Nanobody substitutions against a DUF86 protein

The target is a DUF86 domain-containing protein from Coriobacteriia.

Target sequence: MNEKEADAIAQIAMYCEKIKRAQEKFFPTKDLFNEEALYRDGCAFYVQQIGEHVNDLSEGFIAAHAEIPWHQIRGFRNVIAHAYGNVDAEILWETITEDIPRLAEFCIHLQDERL

Starting nanobody, numbered sequentially along the chain: QVQLQESGGGLEQAGDSLRLSCAASGLAFSIGSMGWFRQAPGKEREFVAYIRRIFGDTYYTNSVKGRFTISRDNAKNTVYLQMNSLKPEDTAVYYCARIRNVDGIDSEENYDYWGQGTQVTVSS

Predicted starting complex, target first:
């Protein structure tokens, strides 16, 4: 993993951590997520940033780490266009509760392996 | 407005295979986590299979495990149900649906958009 890819993984991990902290701070319930725009919009921004940083990963990196669906995660960069609808809030809630923890675990393990 | 369209149904013999497709369209539709349900004549609609949007984890009702495979192609906004080793008991109208509430993937009330259905008939 080159330095550009390592930085991208670190940025992705950082935004995953920001989502985790937001979840902890708001005592995460789906109802509160649906009611609190600042909470929802903050998480949408972090999810978007994760998607943007996938662009710094090479095709070789993506092929070597295919257990992560990087092409699907790149789609996170488009989440803000849809963050304000009830349908989009449901997708965002699923993303931050079901997908982000798995991505965070991968990124942390990858960074630990470089040490 | 989200629209789901099933296709690929037909008449098959027991032991045959069939592949159903569920194509999604709509201005703002991003294909979500999706389920297949079926309704046999005179019965309630029942859960068949489910697939998550990002990591693609799959879930099946017991009667189809090992015979049916759900898959997705996000580039085409399409979900598939590959049905192998068909049995007469698989005869039903098959529906695809998008999840609204992930806390009950096997409960139809947790899905907010439904296709029109496609008929699958399996003769003995």

Every structure and every effect on binding described here is a computational prediction, not a measurement.

1. What does R53F/R98L/D112N do to the starting nanobody? Result: It is predicted to weaken binding, so the start remains the reference, the best design so far. In CDR2, F53 still lies against target I91 and reaches Q72, but its ring cannot make arginine's hydrogen bond to target T95, a possible cost. Neither substituted CDR3 position holds a contact before or after.

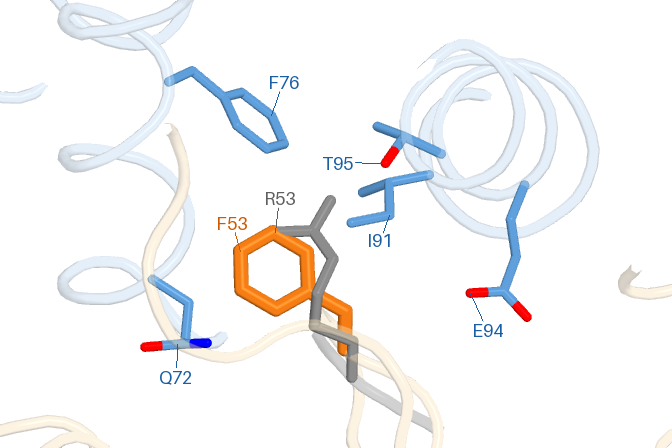
R53F, with the old side chain gray, the new one orange, and target Q72, I91 and T95 blue. Each close-up shows one of several predicted models, with close polar atoms joined by dashes; a bond that most other predictions lack is treated as absent in the text.

2. How does F29Y/R100K/D112A compare? Result: It comes out ahead in the prediction and becomes the reference. In CDR1, Y29 settles against hydrophobic target V79 and I91, where F29 had no lasting contact. In CDR3, K100 stays against target E90 and adds a backbone hydrogen bond to target K30, while position 112 remains unengaged. Binder R98 also reaches target I91. The added nonpolar contact plausibly helps, though no substitution is tested alone.

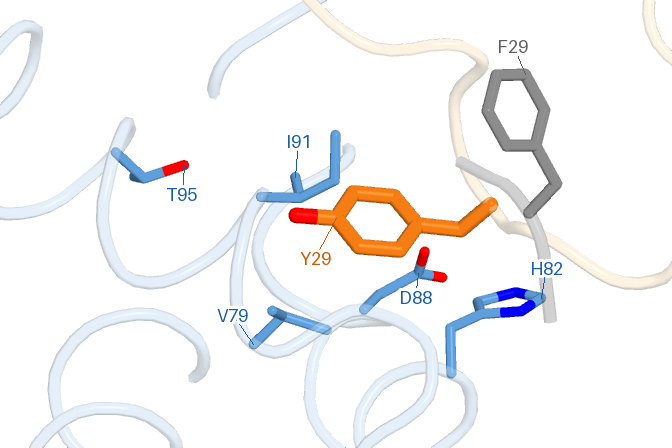
F29Y near target V79 and I91, with the old binder overlaid on the new pose.

3. What follows from A28T/Y29F/A112D? Result: The calculation disfavors this variant, and it is dropped. F29 only grazes target H82 and D88 instead of covering V79 and I91, and binder R98 loses target I91. Positions 28 and 112 make no stable contact either way, which suggests that the tyrosine hydroxyl helps place the ring.

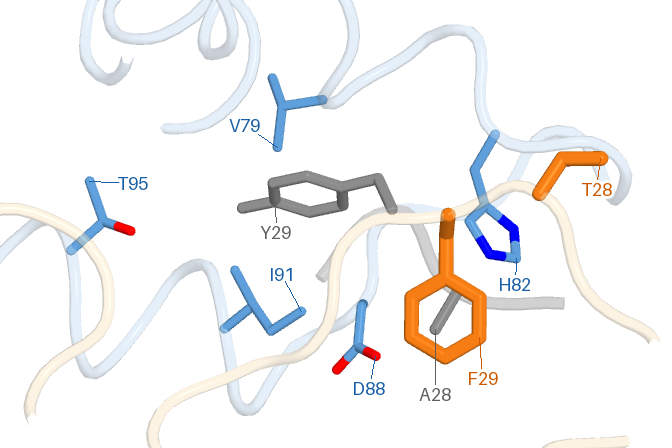
Y29F and A28T, with target V79, H82, D88 and I91.

4. How does L27M/R98L/K100M fare? Result: It comes out behind in the prediction, and the reference stands. In CDR3, R98 forms salt bridges with target D88 and E90 and leans on I91; leucine trades these for contact with target V87. M100 keeps the backbone bond to target K30 but leaves E90, and position 27 stays out of contact. Removing positive charge beside this acidic patch is a likely cost.

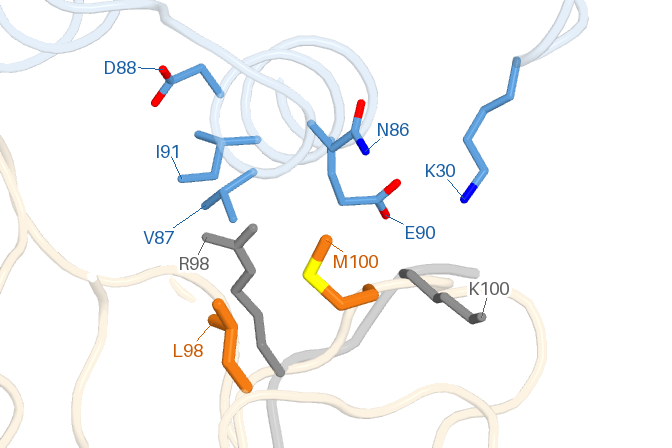
K100M and R98L, with target K30, V87, D88 and E90.

5. What is the effect of A28T/V102P/D103G? Result: It is predicted to strengthen binding, and all three substitutions enter the reference. In CDR3, P102 keeps valine's contacts with target E94 and E98 and adds W93, whose aromatic surface suits a proline ring. T28 now meets target Y84, and binder N101 gains a hydrogen bond to target K30. Position 103 makes no contact, although proline beside glycine may reshape the loop. The contributions cannot be separated.

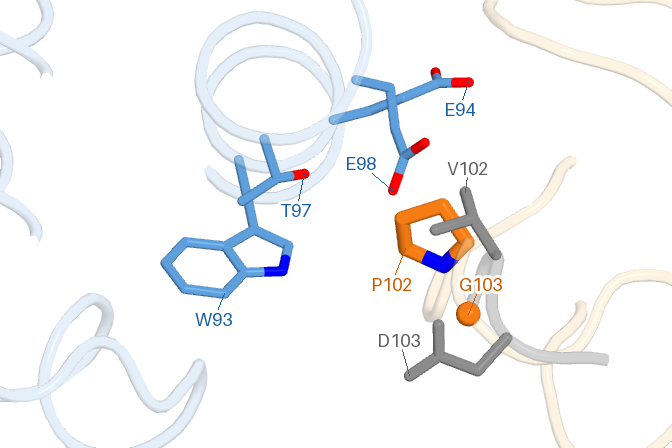
V102P and D103G, with target W93, E94 and E98.

6. What happens with Y29L/R53N/R98E? Result: The calculation strongly disfavors it, and the reference is kept. Y29 had hydrogen-bonded to the backbone of target G75 and rested on N78, V79 and I91; leucine does none of this. The shorter N53 loses target I91 and T95, and E98 puts a like charge in place of a salt bridge to target E90. The pose shifts, and any of these losses could contribute.

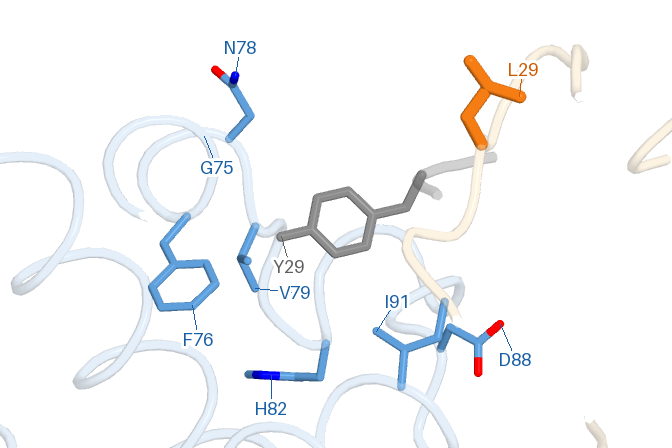
Y29L, with target G75, N78, V79 and I91.

7. Where does S33Y/R53W land? Result: It falls far behind in the prediction and is discarded. In the reference, S33 in CDR1 hydrogen-bonds to target E94, while R53 engages target I91 and T95. The variant cannot be placed reliably, so its contacts are unknown. Bulky aromatic rings may not fit here.

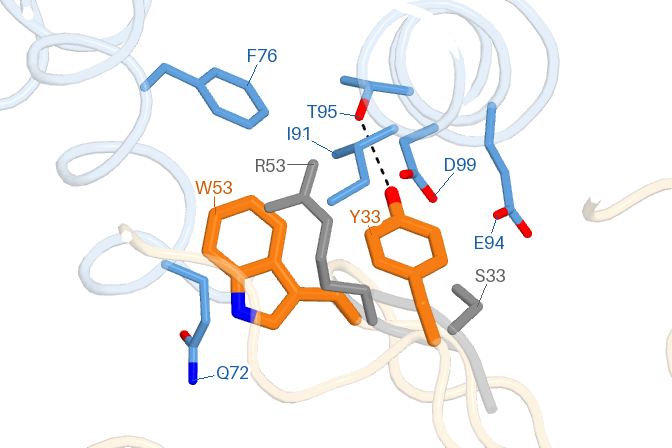
R53W and S33Y, with target I91, E94 and T95.

8. What does S30P/S33A/F55G do? Result: Predicted binding weakens greatly, leaving the reference unchanged. Glycine removes the CDR2 ring that sat against target I68, P69, D99 and R102. Alanine removes the hydroxyl that bonded to target E94, and proline constrains a CDR1 position that only brushed target I91. No dependable pose emerges to distinguish these possible causes.

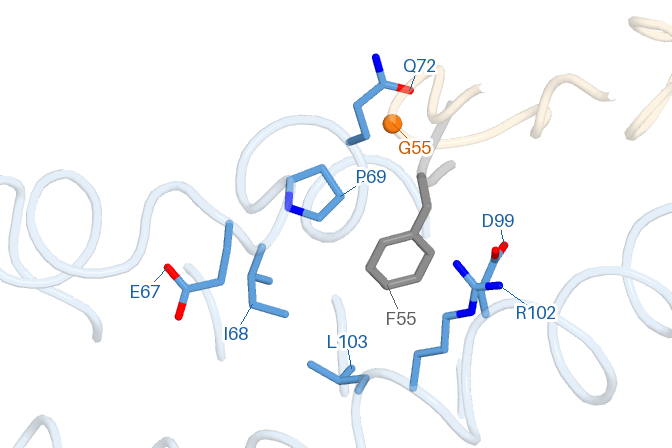
F55G, with target I68, P69, D99 and R102.

9. How does Y29I/K100L perform? Result: It is heavily disfavored by the calculation and set aside. L100 preserves lysine's contacts with target K30 and E90, whereas I29, lacking both ring and hydroxyl, keeps none of tyrosine's. That points toward position 29, although binder N101 also loses target K30 and P102 loses target E94. A new hydrogen bond from binder Y113 to target E90 does not compensate.

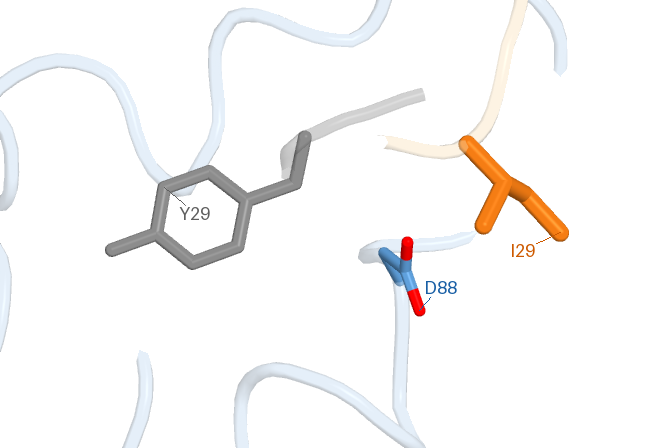
Y29I and target D88, with the old binder overlaid on the new pose.

10. What comes of S30G/G32S/Y50R? Result: Binding is predicted to weaken, so the reference stays. Positions 30 and 32 skim target I91 before and after. In CDR2, R50 loses tyrosine's hydrogen bond to target E94, which pairs with binder R52 instead. Binder Y29 also loses target G75 and N78, perhaps because moving a glycine within CDR1 alters the loop.

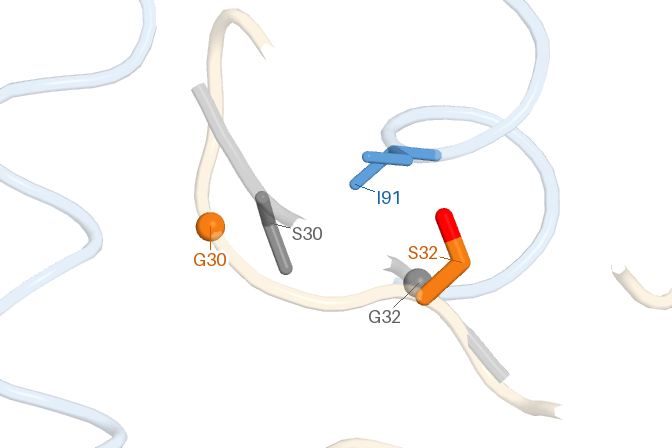
G32S and S30G, with target I91.

11. How does Y50H/N110S measure up? Result: The calculation favors it, making it the reference. H50 gives up the hydrogen bond to target E94, and binder R52 forms a salt bridge there while losing contacts with target E98 and D99. Position 110 in CDR3 stays away from the target. Variant 10 made a similar exchange and fell behind, so these contacts alone do not explain the gain.

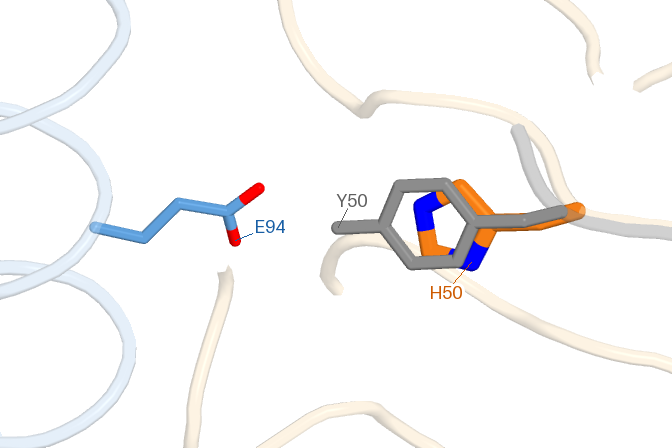
Y50H, with target E94.

12. What changes with S30T/I54F/Y113R? Result: It trails in the prediction and is not kept. In CDR2, the larger F54 retains target Q72 and D99 but exchanges F76 for P69 and I73. T30 sits closer against target I91, and R113 in CDR3 gains a salt bridge to target D88. Losses elsewhere may outweigh these additions: binder Y29 releases target G75 and N78, and framework N74 loses its hydrogen bond to target Q72.

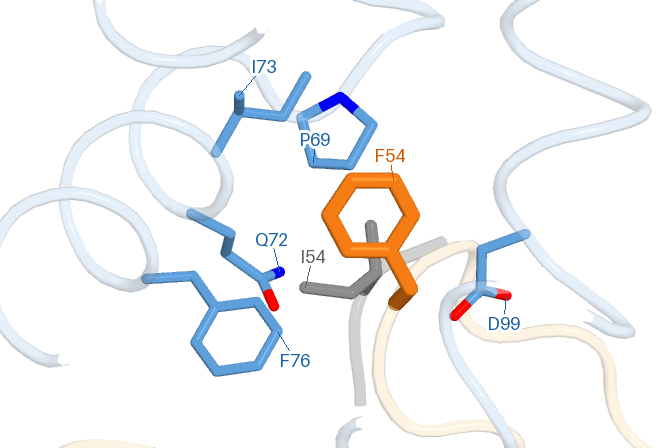
I54F, with target P69, Q72, I73, F76 and D99.

13. What is the effect of Y29V/S33T? Result: It is predicted to weaken binding sharply, and the reference holds. Valine seems too short to span target G75 to I91 as tyrosine does. Threonine keeps a hydroxyl for target E94 but adds a methyl group that might crowd the site. The pose is too uncertain to support either explanation.

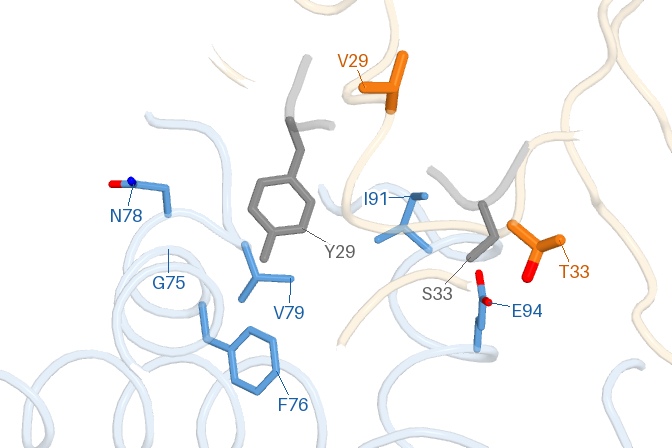
Y29V and S33T overlaid on the earlier design's pose, with target G75, V79, I91 and E94.

14. How does S30W/I54Y fare? Result: It comes out far behind in the prediction and is dropped. W30 presses against target I91, which serine hardly reached, and Y54 adds target P69 and I73 to isoleucine's contacts. However, binder Y29 loses target G75, N78 and I91. The larger side chains may gain their contacts by displacing that tyrosine.

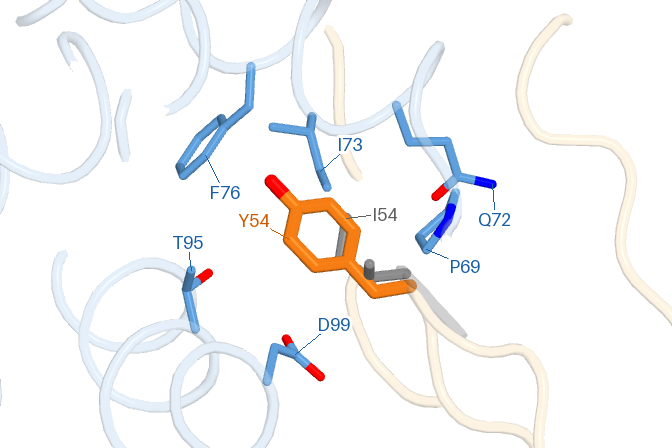
I54Y, with target P69, Q72, I73, F76 and D99.

15. What follows from Y29F/I54L/I99L? Result: The calculation disfavors it, so nothing carries forward. F29 lies against target F76, V79 and I91, but loses N78 and cannot hydrogen-bond to G75. L54 adds target P69 and I73, while position 99 in CDR3 still only grazes target E94. As in variant 3, the missing hydroxyl is a plausible but unisolated cause.

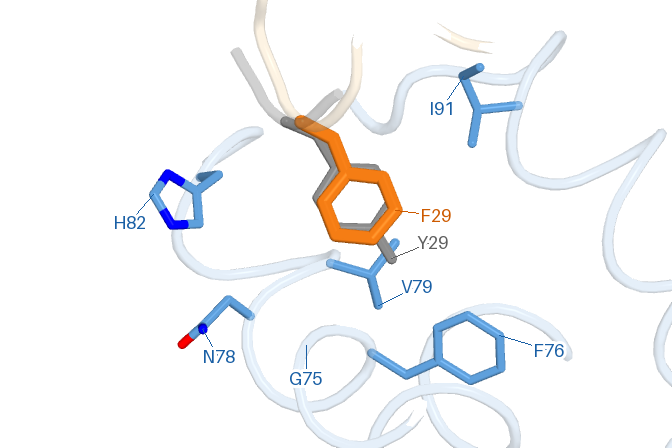
Y29F, with target G75, F76, N78, V79 and I91.

16. What does F55Y/D57G/N101D do? Result: A large weakening of binding is predicted, and the reference remains. Y55 hydrogen-bonds to the backbone of target D99 and L103 but loses I68. In the same loop, G57 abolishes the salt bridge to target R102, while D101 turns a hydrogen bond with target K30 into a salt bridge. The lost ion pair or the cost of burying a hydroxyl may outweigh the new bonds.

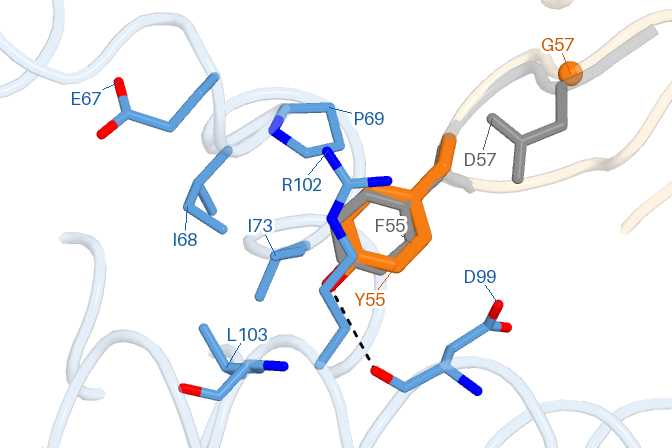
F55Y and D57G, with target I68, D99, R102 and L103.

The best design overall is variant 11, which comes out far ahead of the start in the prediction and has a confidently modelled interface. It carries A28T/F29Y/Y50H/R100K/V102P/D103G/N110S/D112A.

Final sequence: QVQLQESGGGLEQAGDSLRLSCAASGLTYSIGSMGWFRQAPGKEREFVAHIRRIFGDTYYTNSVKGRFTISRDNAKNTVYLQMNSLKPEDTAVYYCARIKNPGGIDSEESYAYWGQGTQVTVSS

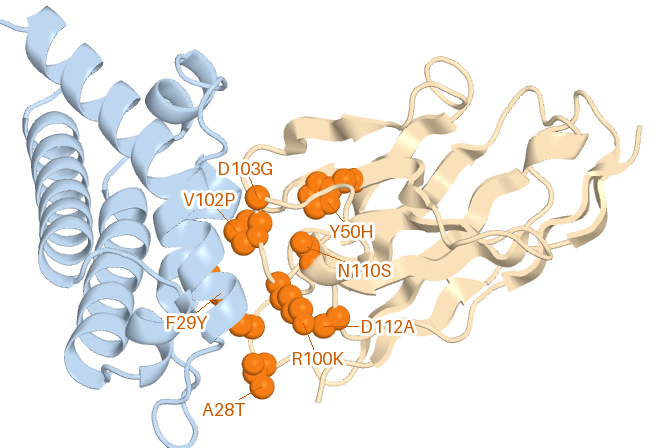
The final complex, with the target pale blue, the binder pale orange, and side chains that differ from the start as orange spheres.

Because substitutions came in groups, preferences at single positions are inferences. In CDR1, the predictions favor tyrosine at 29, with its ring on target V79 and I91 and a hydrogen bond to the G75 backbone, and a small serine at 33 for target E94. In CDR2, they favor R52 and R53 reaching target E94 and T95, compact hydrophobic I54 beside target F76, aromatic F55 against target I68 and P69, and acidic D57 opposite target R102. In CDR3, they favor positive R98 and K100 near target D88 and E90, polar N101 toward target K30, and P102 against target W93.

The predictions disfavor variants that replace binder Y29, remove the charge at 53, 57 or 98, strip the ring from 55, or put bulky aromatics at 30, 33, 53 or 54. Extra contacts bring no predicted benefit in the variants where Y29 loses its hold on the target.